# Mutating a minibinder against type II secretion system protein N

The target was type II secretion system protein N from Rhodanobacter sp. 115.

Target sequence: MGARVQGIWPMQLDADAQWQNVSVDENGRRVTLGNFHLHAQGNGGVIQLELGDDGTGPLQAAGHASLSPLSWRYTLVLKPRTNDPALRQWLAGFGKLAPDGSLQLHGSGGLARLTSRMEQ

Starting minibinder: PELIELVAEFFTEVIRILVADLADAKGSDMKFDGTLPVTVPFEGETYTIRMPLPVEVRRRRPN

In silico complex, binder last:
Amino acid sequence: MGARVQGIWPMQLDADAQWQNVSVDENGRRVTLGNFHLHAQGNGGVIQLELGDDGTGPLQAAGHASLSPLSWRYTLVLKPRTNDPALRQWLAGFGKLAPDGSLQLHGSGGLARLTSRMEQ
Amino acid sequence: PELIELVAEFFTEVIRILVADLADAKGSDMKFDGTLPVTVPFEGETYTIRMPLPVEVRRRRPN
Repeated sequence: MGARVQGIWPMQLDADAQWQNVSVDENGRRVTLGNFHLHAQGNGGVIQLELGDDGTGPLQAAGHASLSPLSWRYTLVLKPRTNDPALRQWLAGFGKLAPDGSLQLHGSGGLARLTSRMEQ
Repeated sequence: PELIELVAEFFTEVIRILVADLADAKGSDMKFDGTLPVTVPFEGETYTIRMPLPVEVRRRRPN
């Protein structure tokens, strides 16, 4: 019990997940994204996460994230593997595509903003 | 089985964080669908739990 004080947060992890048959609906328009693999590896409460597609779907993806109870950050590169105009339009809504059609995204956030505000 | 469920909930939250940040970046409501089989190796065996993962994200800009 004493070593698992963070109840909902895995202090040590080595696990895989597959996000399968993924689609997104935006404003009544549905776009198929495909299948993705996530691998999470962590120790001491910091988890490194890798995301990739499985090579079979319309969206190529590669991402990396660092997660802790206080914060998270990620980078993600997306690239259409097919000439699906709906997929390319969905991607273009995030920002400017590179000349090869790829899109780089990044983000950060977390619980630290709420925790810091509550302390002072 | 409790460990596997905790790991599945962790991956679910990671996906929720990602899709929420994507929706914020586009300024658009989005609903992601799919399934999330989570695999945990334990004692030389592989355990799989299947989580449905319809994730719906709304913009946070109320009137």

All structures here were computer models, and every effect on binding was predicted from them rather than measured.

1. The binder mutation p.Asp33Arg was predicted to leave binding about the same. This position in the binder's first strand kept its backbone hydrogen bond to target Ser23. Arginine added a salt bridge to target Asp25 but also lay against the like-charged Arg30, so the two effects may have cancelled. The starting sequence remained the working design.

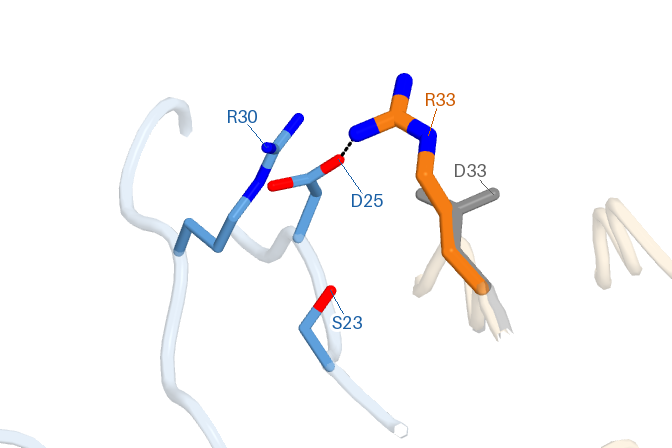
The p.Asp33Arg site with target Ser23, Asp25 and Arg30, showing the old side chain in gray, the new one in orange and target residues in blue. Throughout, dashed lines are the polar contacts of just the one model drawn; the description keeps to bonds found in a majority of the models.

2. With p.Lys26Ala, predicted binding hardly changed. In the binder's first helix, Lys26 had formed a salt bridge with target Glu26, hydrogen-bonded to the Trp90 backbone and touched Gly93 and Phe94. Alanine kept only the Phe94 contact, suggesting that the polar links contributed little overall. Lysine stayed.

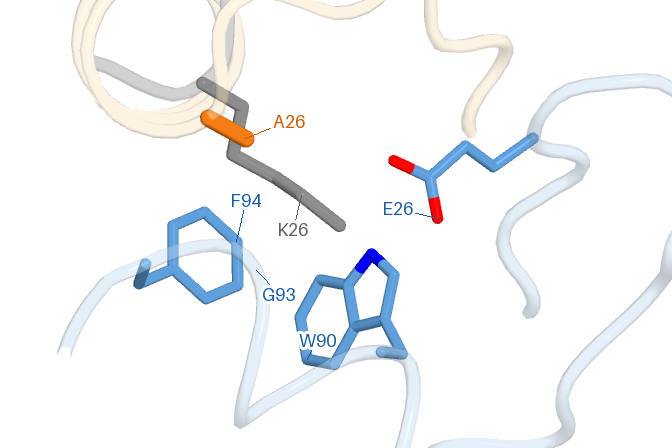
The p.Lys26Ala site with target Glu26, Trp90, Gly93 and Phe94.

3. Together, p.Phe10Tyr and p.Ile17Tyr were predicted to weaken binding and were dropped. Both lay in the first helix. Tyr10 retained phenylalanine's contacts with target Trp9, Pro10 and Ile47, but exchanged Leu13 for Met118. Tyr17 left target Trp72 to rest against Leu114 and hydrogen-bond to its backbone. A hydroxyl may have suited the greasy site at 10 poorly, though either mutation could have caused the decline.

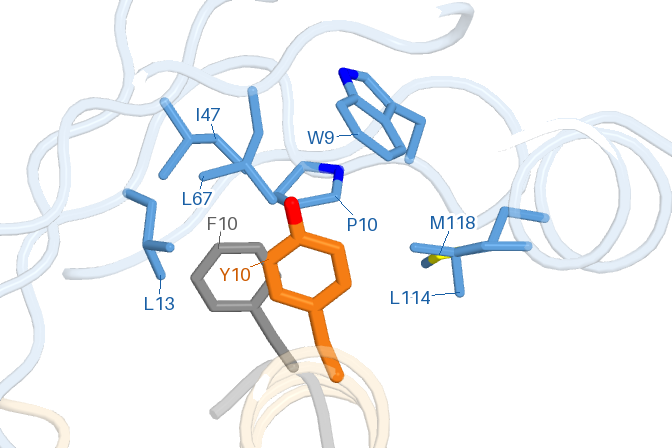
The p.Phe10Tyr site with target Trp9, Pro10, Leu13, Ile47, Leu67, Leu114 and Met118.

4. The helix mutation p.Leu22Phe made no appreciable difference to predicted binding. Leucine had leaned on target Phe94, while the larger ring also reached Leu76, Trp90 and Leu105. This hydrophobic patch apparently had room to spare, but filling it brought no advantage, and leucine was retained.

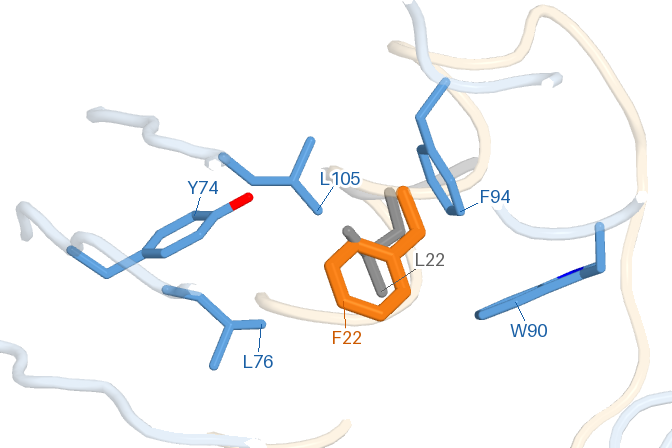
The p.Leu22Phe site with target Tyr74, Leu76, Trp90, Phe94 and Leu105.

5. A mutant combining p.Ile17Phe and p.Leu22Ala was predicted to weaken binding and was set aside. Binder Ile17 and Leu22 had rested on target Trp72 and Phe94, respectively. The mutant could not be placed reliably on the target, so its contacts were unknown. Crowding at 17 and lost hydrophobic surface at 22 were both plausible causes.

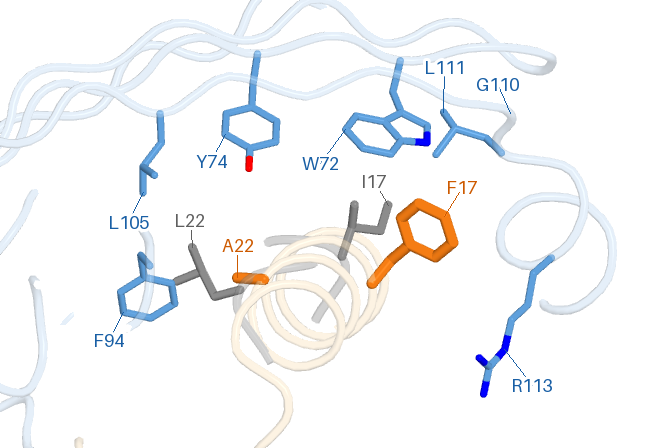
The p.Ile17Phe and p.Leu22Ala sites with target Trp72, Tyr74, Phe94, Leu105, Gly110, Leu111 and Arg113.

6. Pairing p.Ala25Leu with p.Phe32Leu was predicted to weaken binding. In the helix, Ala25 had grazed target Phe94, and leucine added only glancing contacts with Tyr74, Gly93 and Leu105. In the first strand, Leu32 kept target Trp19 and Val24 but lost Leu33 and Trp90. Nearby, binder Met30 traded target Glu26 and Trp90 for Phe94. The packing may have been unsettled, but neither mutation could be singled out, and neither was kept.

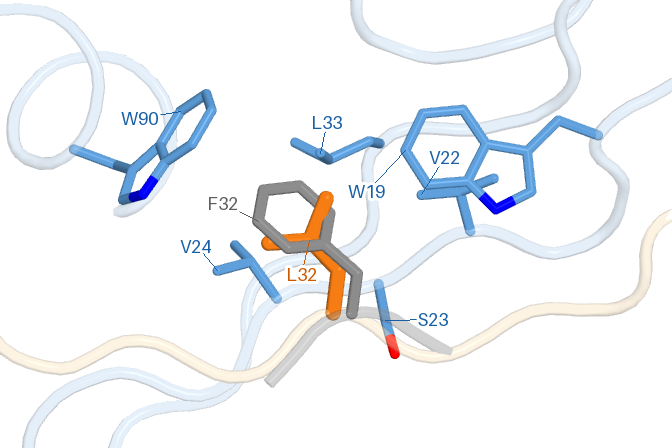
The p.Phe32Leu site with target Trp19, Val22, Ser23, Val24, Leu33 and Trp90.

7. Predicted binding was essentially unchanged by p.Pro41Ala, in the binder's second strand. Proline had only brushed target Asp14, and alanine brushed Asp14 and Ala15. So peripheral a position probably had little to lose, and the working design stood.

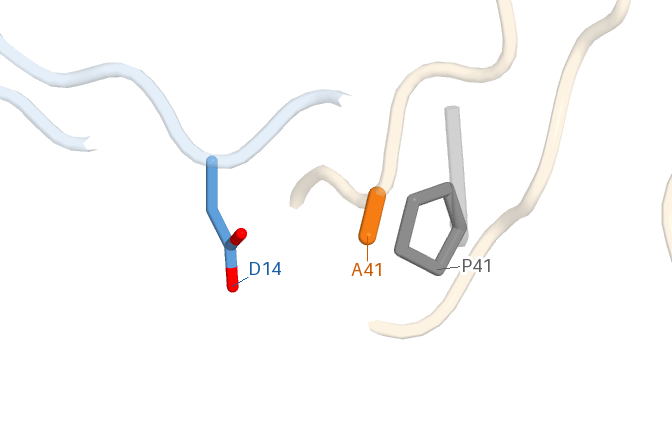
The p.Pro41Ala site with target Asp14.

8. The mutation p.Leu22Met was predicted to be roughly neutral and was not adopted. The flexible methionine kept leucine's contact with target Phe94 and extended to Trp90 and Leu105. As with phenylalanine, a longer reach into this patch yielded no evident benefit.

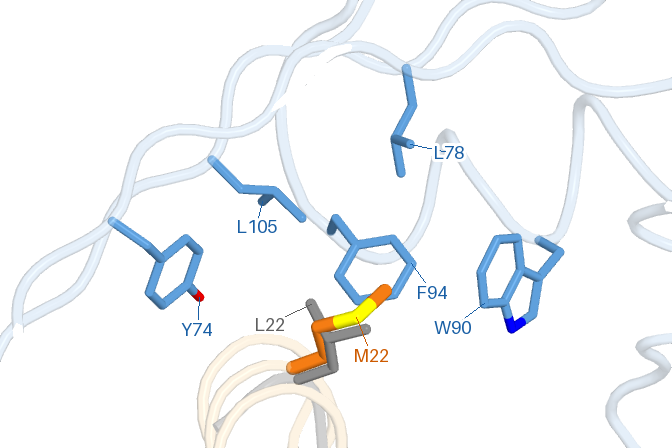
The p.Leu22Met site with target Tyr74, Leu78, Trp90, Phe94 and Leu105.

9. The combination of p.Phe10Lys and p.Leu36Val was predicted to weaken binding greatly and was discarded. Binder Phe10 had nestled among target Trp9, Pro10, Leu13 and Ile47, while Leu36, in the second strand, had touched Trp19. No dependable bound arrangement emerged for the mutant. Burying a charge among nonpolar residues is costly, which made lysine the likelier cause, although the shorter valine may have contributed.

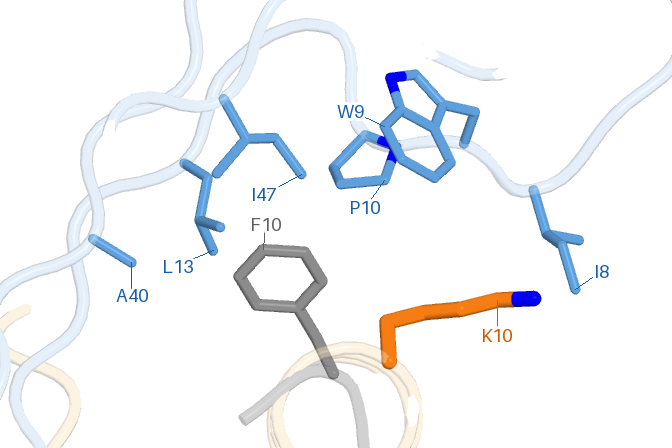
The p.Phe10Lys site with target Ile8, Trp9, Pro10, Leu13, Ala40 and Ile47.

10. For p.Asp33Ser, the prediction was little change in binding, so aspartate stayed. Serine preserved the backbone hydrogen bond to target Ser23. With negative, positive and neutral side chains faring alike, this strand position seemed to work mainly through its backbone.

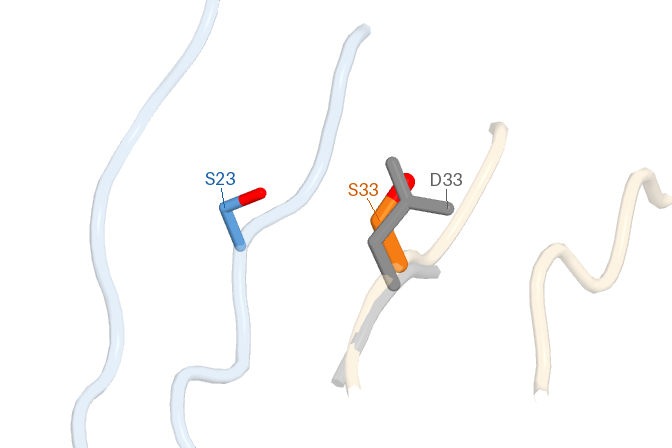
The p.Asp33Ser site with target Ser23.

11. The mutation p.Pro37Glu was predicted to strengthen binding. In the second strand, glutamate kept the backbone hydrogen bond to target Gln18 but gave up proline's packing against Gln18 and Gln20. Elsewhere, binder Leu53 gained a backbone hydrogen bond to target Trp19, while binder Leu36 lost touch with that residue. Proline lacks an amide hydrogen and restricts the backbone, so replacing it may have let the strand settle better. This mutant became the working design.

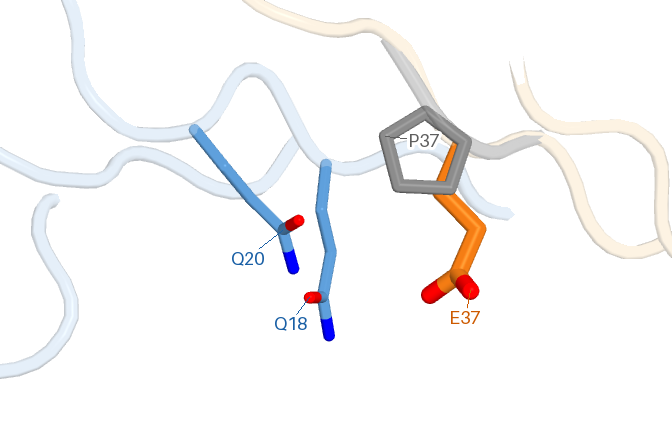
The p.Pro37Glu site with target Gln18 and Gln20.

12. On this new background, p.Asp33Arg again left predicted binding about where it was. The backbone bond to target Ser23 persisted, and arginine lay against the positive Arg30, this time with no salt bridge to Asp25. The position still seemed indifferent to charge, and the mutation was not kept.

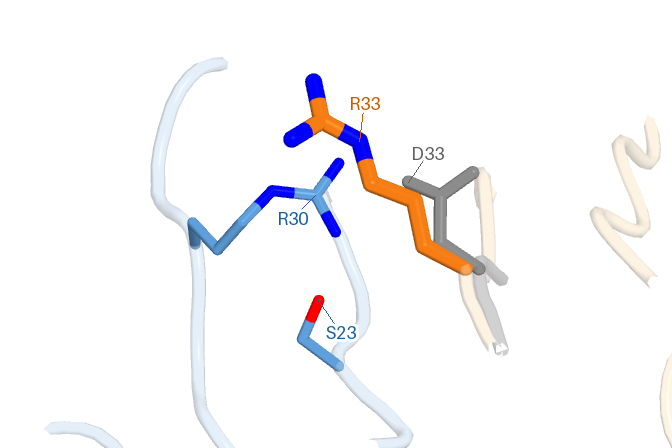
The p.Asp33Arg site with target Ser23 and Arg30.

13. Introducing both p.Val14Pro and p.Asp21Ala was predicted to weaken binding sharply. Pro14 kept valine's contact with target Leu49 and added Leu67, but proline in mid-helix interrupts backbone hydrogen bonding. Ala21 still touched target Trp72 and Tyr74, yet lacked aspartate's hydrogen bond to Tyr74. A distorted helix, the missing bond or both could have been responsible. The pair was dropped.

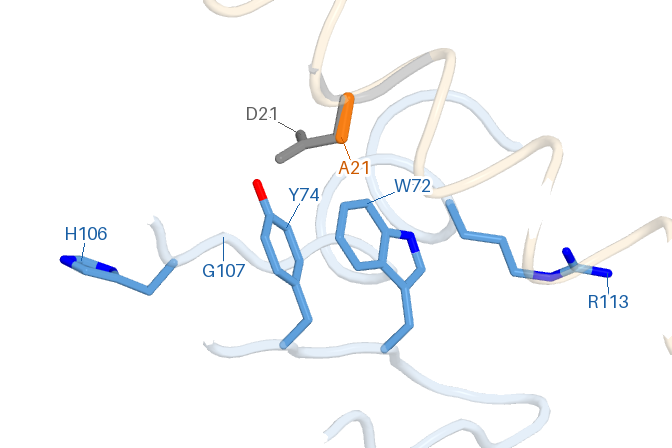
The p.Asp21Ala site with target Trp72, Tyr74, His106, Gly107 and Arg113.

14. Tried in the current working design, p.Lys26Ala was predicted to have little effect. The salt bridge to target Glu26 and the contacts with Trp90 and Gly93 vanished, leaving only Phe94. Lysine was retained, though it had now looked dispensable on both backgrounds.

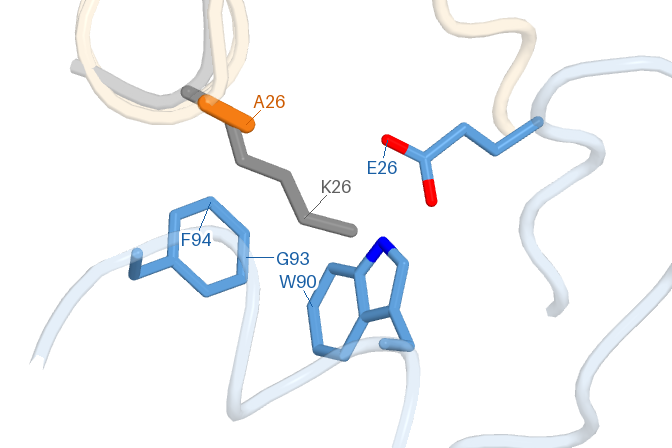
The p.Lys26Ala site with target Glu26, Trp90, Gly93 and Phe94.

15. The mutation p.Gly34Ser, in the loop between the binder's first and second strands, was predicted to strengthen binding. Glycine had only skimmed target residues Trp19 to Val22, whereas serine hydrogen-bonded to Trp19 and packed against it and Val22. Binder Phe32 meanwhile gained target Val22 and lost Trp19, Leu33 and Trp90. The small polar side chain probably helped anchor the loop, and the mutation joined the working design.

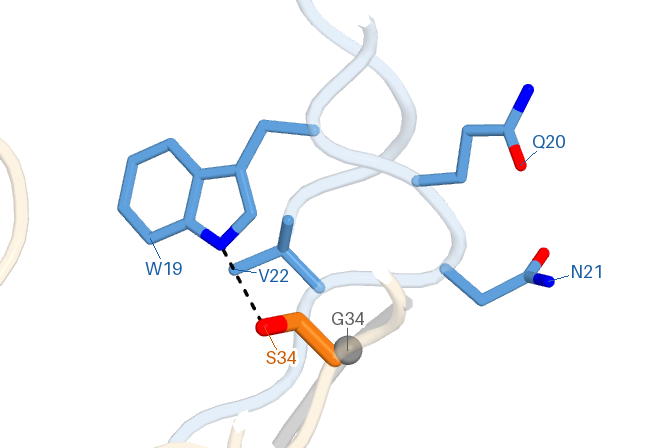
The p.Gly34Ser site with target Trp19, Gln20, Asn21 and Val22.

16. Made together, p.Pro41Glu and p.Arg59Pro were predicted to strengthen binding, and both were carried forward. Binder Pro41 had by now been touching target Gly2 and sharing a backbone hydrogen bond with it, but glutamate made no lasting contact. Position 59, in the binder's tail, had no stable target contact before or after. The contacts did not explain the gain, and neither mutation could be credited alone.

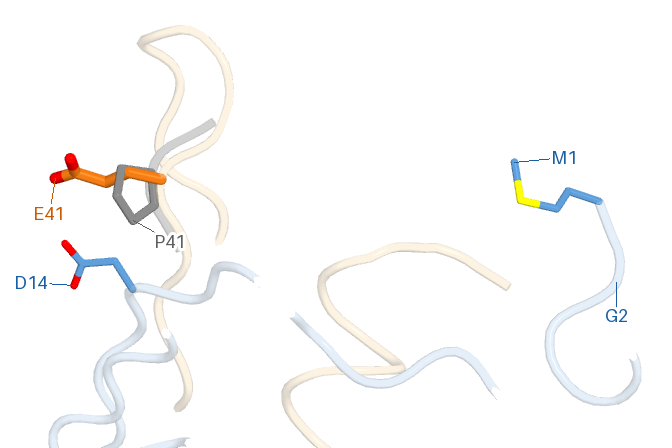
The p.Pro41Glu site with target Met1, Gly2 and Asp14.

The best design carried p.Gly34Ser, p.Pro37Glu, p.Pro41Glu and p.Arg59Pro. It was predicted to bind far more strongly than the starting minibinder, with a confidently modelled interface.

Final sequence: PELIELVAEFFTEVIRILVADLADAKGSDMKFDSTLEVTVEFEGETYTIRMPLPVEVRPRRPN

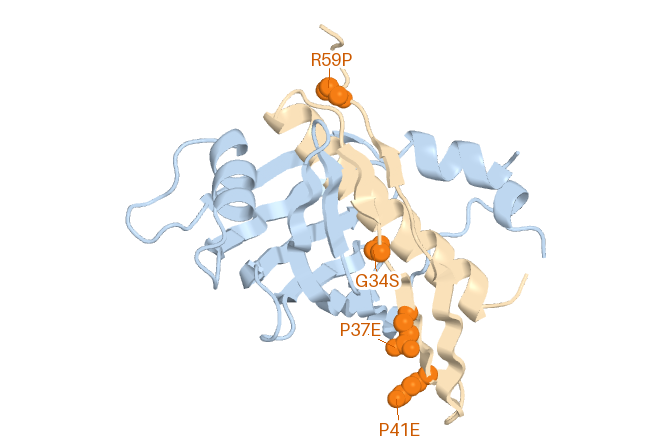
The whole final complex, with the target in pale blue, the binder in pale orange and side chains that differ from the start as orange spheres.

Against this target, the predictions favored a hydrophobic helix face. Binder Phe10 met target Leu13 and Ile47, Phe11 covered Ala15, Ala17, Leu38 and Ala40, and Val14 met Leu49. Binder Ile15 and Val19 lay on target Trp19, Ile17 on Trp72, Leu18 on Tyr74 and Leu22 on Phe94, while Asp21 supplied a hydrogen bond to Tyr74. Several of these positions were never varied, so their roles rested on modelled contacts alone.

The other half of the interface was strand pairing, with binder positions 31, 33, 35, 37 and 39 making backbone hydrogen bonds to target Asp25, Ser23, Gln20, Gln18 and Asp16, respectively. Alongside these, the binder's nonpolar Met30 and Phe32 covered target Val24. The predictions favored a small hydrogen-bonding serine at 34 and glutamate over proline at 37. They were indifferent to extra hydrophobic bulk at 22 and to the side chains tried at 26 and 33.

The predictions argued for avoiding polar or charged groups at 10, aromatic rings at 17, proline at 14, and the loss of Asp21 or Phe32. Each of those cautions came from a double mutant, so the individual costs remained uncertain.